# Shaping a nanobody against a Fic protein

The target is the filamentation induced by cAMP protein Fic from Actinomycetota, possibly just one domain of it. The site is a helical surface where hydrophobic side chains lie among charged ones.

Target sequence: MSGLPLADFLLIAEAVIGVDSARLERLPGIARAESALAAPNAGFGDVELYPELHKKAAILCSRIVRNHPLPDGNKRVGYVCMIEFIRRNGAVGARREP

Starting nanobody: QVQLQESGGGLVQAGGSLRLSCTASGRTSSIKATGWFRQAPGKEREFVATVEWSGGSTDYADSVKGRFTISRDNAKNTVYLQMNSLKPEDTAVYYCAASRLYTPRMLELYSYWGQGTQVTVSS

Nanobody numbering is sequential, and mutations are always in the nanobody. All structures and binding effects here are computed, not measured. Each variant is compared with the parent sequence, the best design up to that point.

## Met57, Leu58 and Ser109

Q: With methionine in place of Ser57, leucine in place of Thr58 and serine in place of Leu109, is predicted binding stronger or weaker?

A: Much weaker, and the variant cannot be placed reliably. In CDR2, Ser57 makes no lasting contact and Thr58 only grazes target Arg95. Leu109, in CDR3, rests against target Ile12, Val80 and Glu84, so small, polar serine probably sacrifices hydrophobic contact.

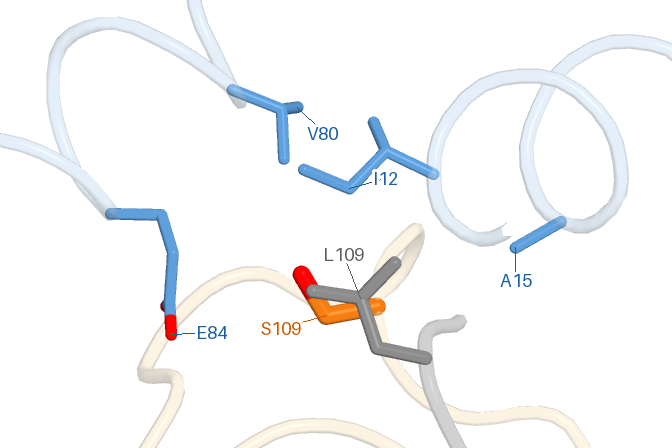
Serine in place of Leu109 near target Ile12, Val80 and Glu84, with old side chains gray, new ones orange and target residues blue. The close-ups each come from a single predicted structure, whose polar contacts are dashed; the text goes by what most predictions agree on, which may be fewer bonds.

## Ile100 and Tyr109

Q: Do isoleucine in place of Arg100 and tyrosine in place of Leu109 weaken predicted binding?

A: Yes, greatly, leaving the pose uncertain. Arg100, in CDR3, lies against target Leu11 and forms a salt bridge with target Glu14, which isoleucine cannot do. Tyrosine may also be too bulky for leucine's spot.

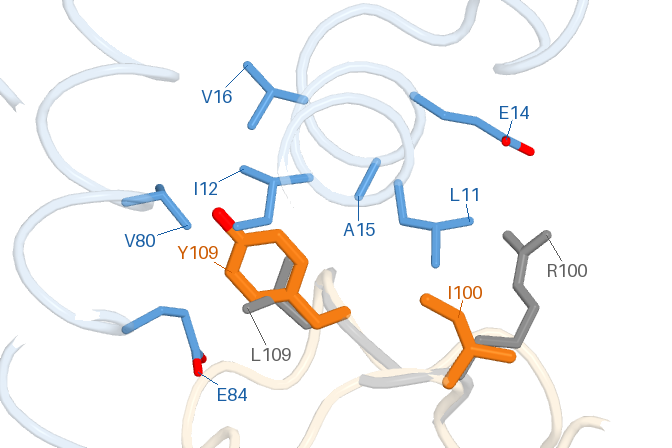
Ile100 and Tyr109 overlaid on the parent pose, near target Leu11, Ile12, Glu14 and Val80.

## Trp52, Lys104 and Asp105

Q: True or false: tryptophan in place of Glu52, lysine in place of Pro104 and aspartate in place of Arg105 boost predicted affinity.

A: False; it falls, and no dependable pose emerges. Glu52, in CDR2, has no regular partner, while Pro104, in CDR3, brushes target Glu84. Arg105 lies against the like-charged target Arg87, so aspartate looks attractive, but any benefit may be outweighed by losing proline's rigidity or adding tryptophan's bulk.

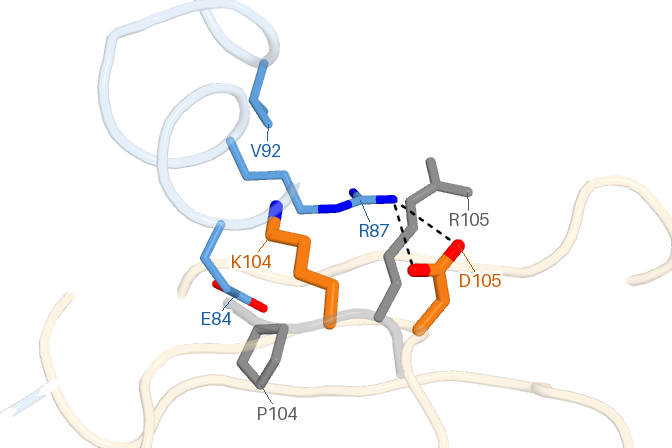
Lys104 and Asp105 with target Glu84, Arg87 and Val92.

## Tyr57 and Leu100

Q: Do tyrosine in place of Ser57 and leucine in place of Arg100 leave predicted binding unchanged?

A: No, it drops, and placement is doubtful. Ser57 has no lasting contact to lose, so suspicion falls on leucine, which could still touch target Leu11 but cannot pair with Glu14.

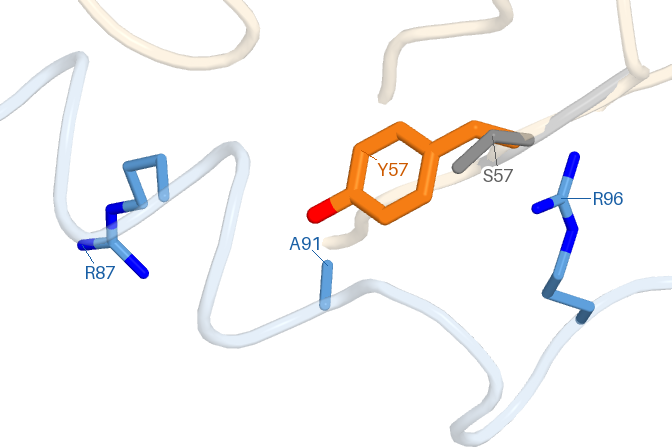
Tyr57 overlaid on the parent pose, near target Arg87, Ala91 and Arg96.

## Ile58, Glu100 and Asp109

Q: Is the variant with isoleucine in place of Thr58, glutamate in place of Arg100 and aspartate in place of Leu109 predicted to bind more strongly or weakly?

A: Far more weakly, with no trustworthy pose. Thr58 is peripheral, but in the parent's arrangement Glu100 would face target Glu14, and Asp109 would put charge against target Ile12 and Val80, beside Glu84. Repulsion and buried charge are plausible costs.

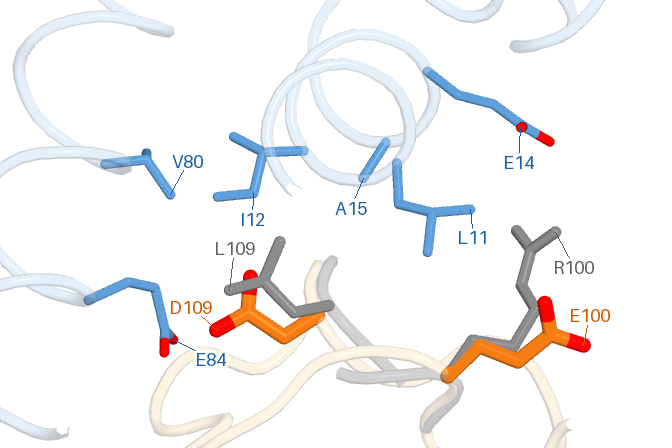
Glu100 and Asp109 overlaid on the parent pose, near target Ile12, Glu14, Val80 and Glu84.

## Gln55 and Tyr105

Q: Do glutamine in place of Gly55 and tyrosine in place of Arg105 make a weaker predicted binder?

A: Yes, weaker, and its position is unresolved. Gly55, in CDR2, has no persistent contact, and tyrosine removes a positive charge beside target Arg87. The contacts do not explain this loss.

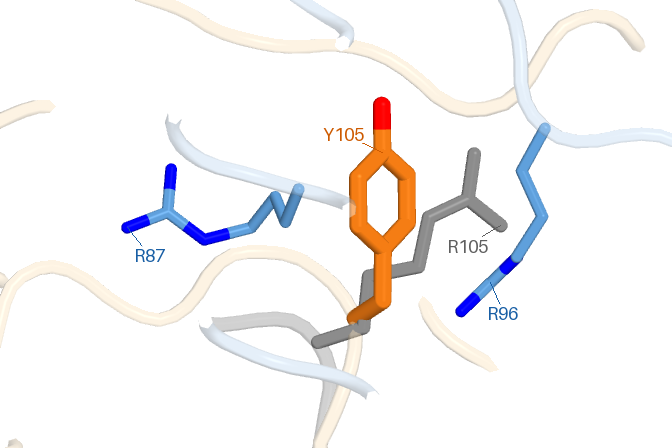
Tyr105 with target Arg87 and Arg96.

## Glu59, Phe100 and Ile104

Q: True or false: glutamate in place of Asp59, phenylalanine in place of Arg100 and isoleucine in place of Pro104 raise predicted affinity.

A: False; it declines, without a reliable pose. Asp59, in CDR2, only skims target Arg87, and glutamate preserves its charge. Losing Arg100's salt bridge or Pro104's backbone constraint seems likelier to matter.

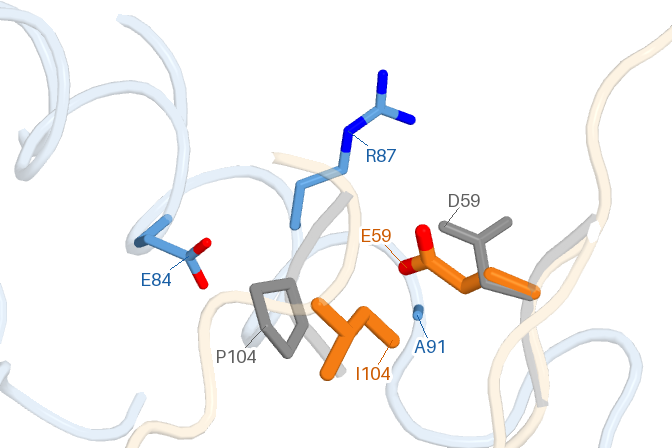
Glu59 and Ile104 overlaid on the parent pose, near target Glu84, Arg87 and Ala91.

## Thr57, Ser58 and Ser104

Q: Does predicted binding stay level with threonine in place of Ser57, serine in place of Thr58 and serine in place of Pro104?

A: No, it goes down, and the pose is unclear. The CDR2 mutations are conservative, and none of the original residues touches the target more than lightly. Proline may help by holding CDR3 in shape.

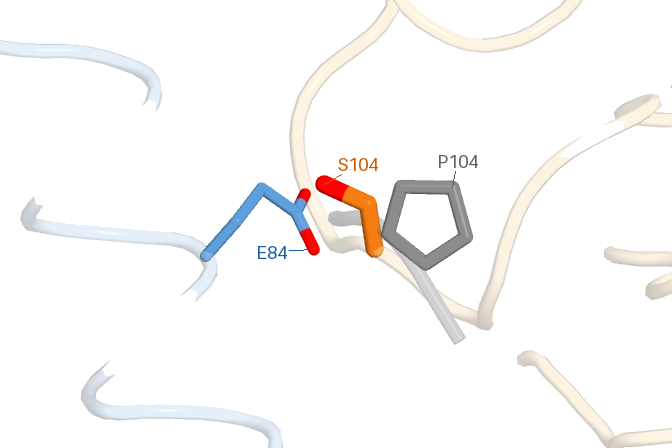
Ser104 overlaid on the parent pose, near target Glu84.

## Gln55, Glu101 and Trp106

Q: With glutamine in place of Gly55, glutamate in place of Leu101 and tryptophan in place of Met106, is the predicted binder stronger or weaker?

A: Much weaker, with no credible placement. In CDR3, Leu101 sits against target Asp8 and Leu11, and Met106 against target Val80. Glutamate would probably repel Asp8, while tryptophan may crowd the space methionine fills.

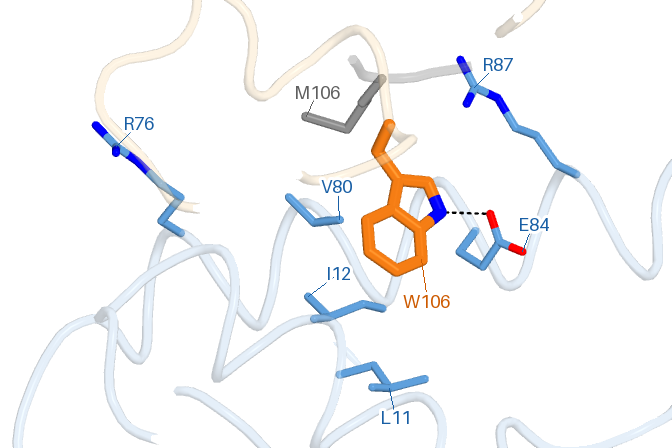
Trp106 with target Ile12, Arg76, Val80 and Glu84.

## Pro55, Lys105 and Gln109

Q: Do proline in place of Gly55, lysine in place of Arg105 and glutamine in place of Leu109 weaken predicted binding?

A: Yes, sharply, and the pose is in doubt. Lysine keeps the charge near target Arg87, and proline could strain CDR2. Polar glutamine probably suits target Ile12 and Val80 poorly: every variant replacing Leu109 so far suffers a large predicted loss.

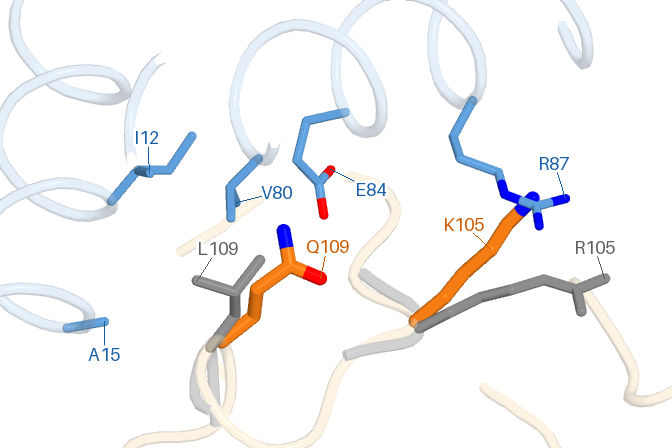
Lys105 and Gln109 overlaid on the parent pose, near target Ile12, Val80, Glu84 and Arg87.

## Trp55, Leu100 and Glu101

Q: True or false: tryptophan in place of Gly55, leucine in place of Arg100 and glutamate in place of Leu101 improve predicted affinity.

A: False; it plunges, and the binder cannot be located with confidence. The CDR3 mutations remove a positive charge and add a negative one near target Asp8 and Glu14, a likely mismatch. Tryptophan's share is unknown.

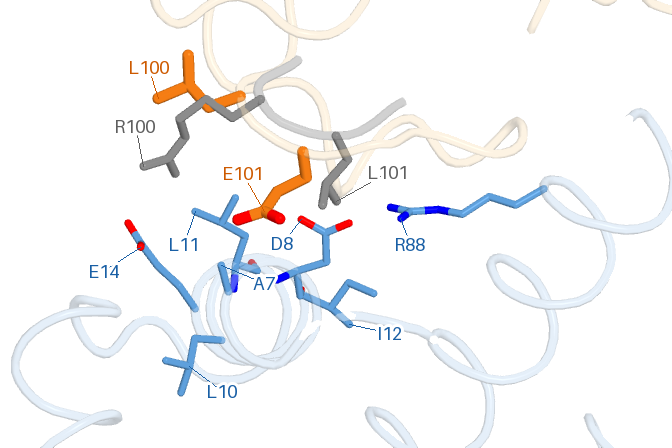
Leu100 and Glu101 overlaid on the parent pose, near target Asp8, Leu11 and Glu14.

## Val31, Ile33 and Glu107

Q: Do valine in place of Ile31, isoleucine in place of Ala33 and glutamate in place of Leu107 leave predicted binding unchanged?

A: No, it goes up, and this variant becomes the parent sequence. Neither the CDR1 positions 31 and 33 nor CDR3 position 107 consistently touches the target, before or after. However, the pose shifts: Glu52 gains a salt bridge with target Arg87, and Tyr102 settles against target Glu84 and Arg87. The effect is presumably indirect, through loop shape.

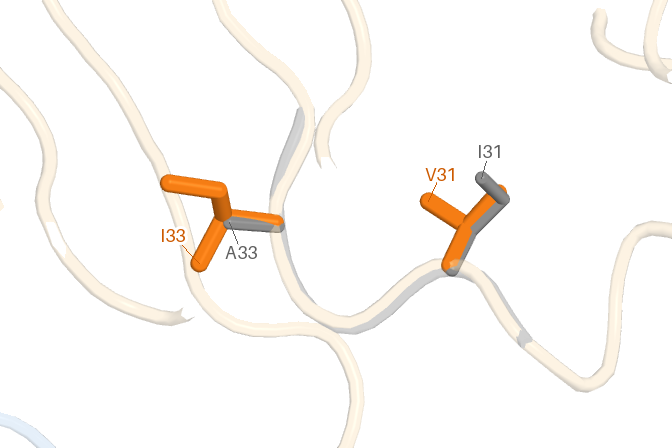
Val31 and Ile33, with the old binder overlaid on the new pose and no target residue close enough to draw.

## Gln52 and Asp57

Q: Is the variant with glutamine in place of Glu52 and aspartate in place of Ser57 a stronger or weaker predicted binder than its parent?

A: Stronger, and both mutations carry forward. Gln52 gives up the salt bridge and merely grazes target Arg87 and Ala91, while Tyr102 loses a backbone hydrogen bond to Arg87. Asp57 contacts target Ala91, which serine does not. Its charge may suit this arginine-rich edge, but the contacts only partly explain the gain.

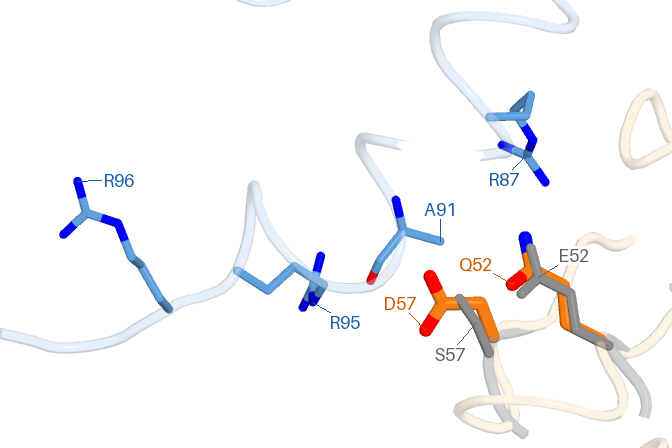
Gln52 and Asp57 with target Arg87, Ala91, Arg95 and Arg96.

## Pro102 and Glu106

Q: Do proline in place of Tyr102 and glutamate in place of Met106 make a weaker predicted binder?

A: Yes, far weaker, with no settled pose. Tyr102 lies against target Glu84, Arg87 and Arg88, and its backbone hydrogen-bonds to Glu84. Proline lacks both the aromatic ring and a backbone NH. Glutamate is also an unlikely partner for target Val80, which Met106 touches.

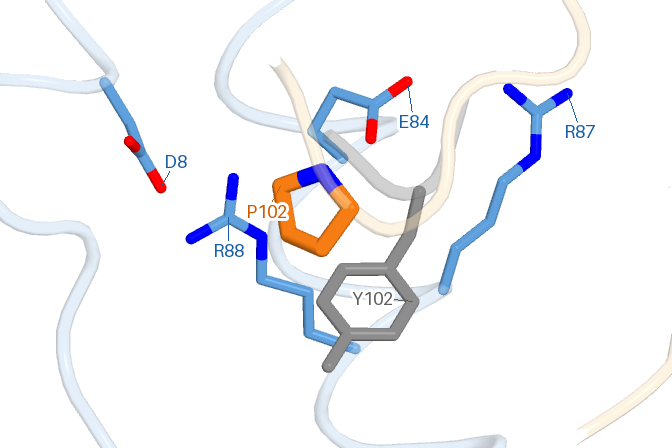
Pro102 with target Asp8, Glu84, Arg87 and Arg88.

## Ile30, Gly105 and Phe108

Q: True or false: isoleucine in place of Ser30, glycine in place of Arg105 and phenylalanine in place of Glu108 boost predicted affinity.

A: True, it rises, making this the new parent sequence. Position 30, in CDR1, and position 105 have no lasting contact in either design. Glu108, in CDR3, pairs with target Arg76 in the starting design but rests on target Ala15 in the parent. Phenylalanine keeps that contact and may suit the nonpolar surface better, although Leu109 loses touch with target Ile12. No mutation can be credited alone.

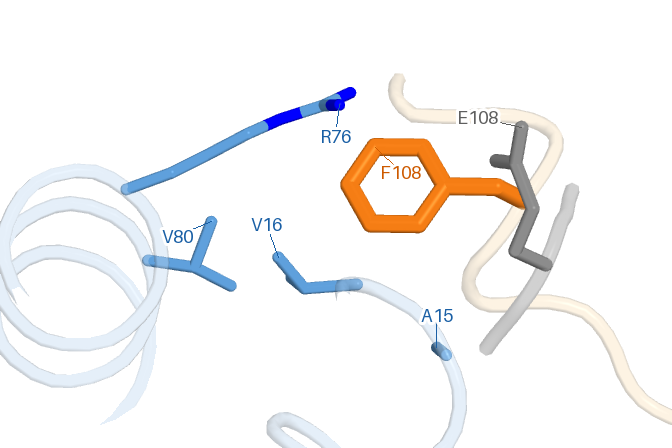
Phe108 with target Ala15, Val16, Arg76 and Val80.

## Gln101 and Leu102

Q: Does predicted binding hold steady with glutamine in place of Leu101 and leucine in place of Tyr102?

A: No, it falls steeply, and the pose becomes unreliable. Leu101 now nestles among target Asp8, Leu11, Ile12 and Glu84, where glutamine likely loses hydrophobic contact. Leucine at 102 could keep the backbone hydrogen bond but offers no ring to lie against target Arg87 and Arg88.

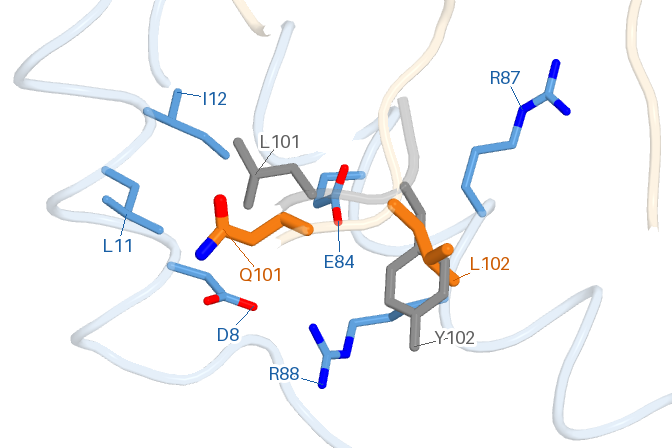
Gln101 and Leu102 overlaid on the parent pose, near target Leu11, Ile12, Glu84, Arg87 and Arg88.

## Ser55 and Phe59

Q: With serine in place of Gly55 and phenylalanine in place of Asp59, is predicted binding stronger or weaker?

A: Neither; it is about on par, and the parent stays. Position 55 still lacks a steady partner. Asp59's salt bridge with target Arg87 gives way to a glancing contact, while Gln52 gains a hydrogen bond to Arg87's backbone, perhaps compensating.

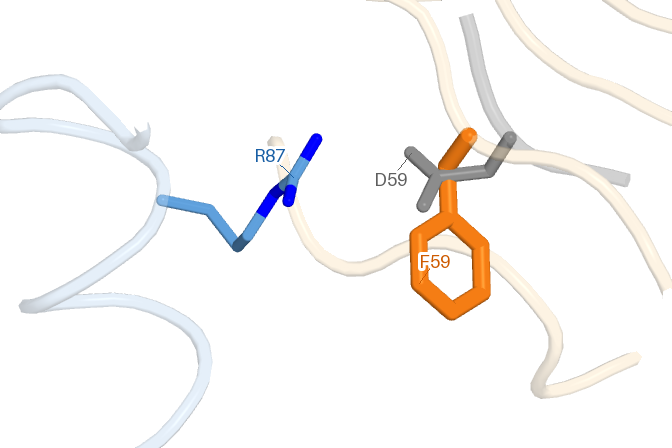
Phe59 with target Arg87.

## What this target wants

The best design combines Ile30, Val31, Ile33, Gln52, Asp57, Gly105, Glu107 and Phe108. It is predicted to bind far better than the start, with a confidently modelled interface.

Final sequence: QVQLQESGGGLVQAGGSLRLSCTASGRTSIVKITGWFRQAPGKEREFVATVQWSGGDTDYADSVKGRFTISRDNAKNTVYLQMNSLKPEDTAVYYCAASRLYTPGMEFLYSYWGQGTQVTVSS

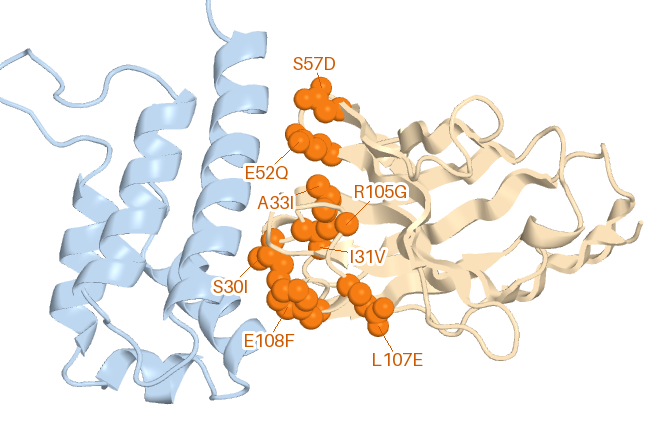
The final complex, with the target pale blue, the nanobody pale orange and side chains that differ from the start as orange spheres.

The predictions favor a CDR3 that covers the target's hydrophobic patch: Leu101 on Leu11 and Ile12, Phe108 on Ala15, and Leu109 on Val80. They also favor keeping Arg100 against target Leu11, although its starting salt bridge does not persist.

Along the charged side, they favor aromatic Tyr102 against target Glu84, Arg87 and Arg88, rigid Pro104 against Arg87, and small, polar Thr103, which touches target Ile83 and hydrogen-bonds to Glu84. Asp59 pairs with target Arg87 but appears replaceable. Positions outside the contact surface also deserve attention, since changing them can shift the pose.

The predictions argue against polar or acidic residues at 101 and 109, tyrosine at 109, and replacing Arg100, Tyr102, Pro104 or Met106. Because every variant combines mutations, each of these preferences remains an inference.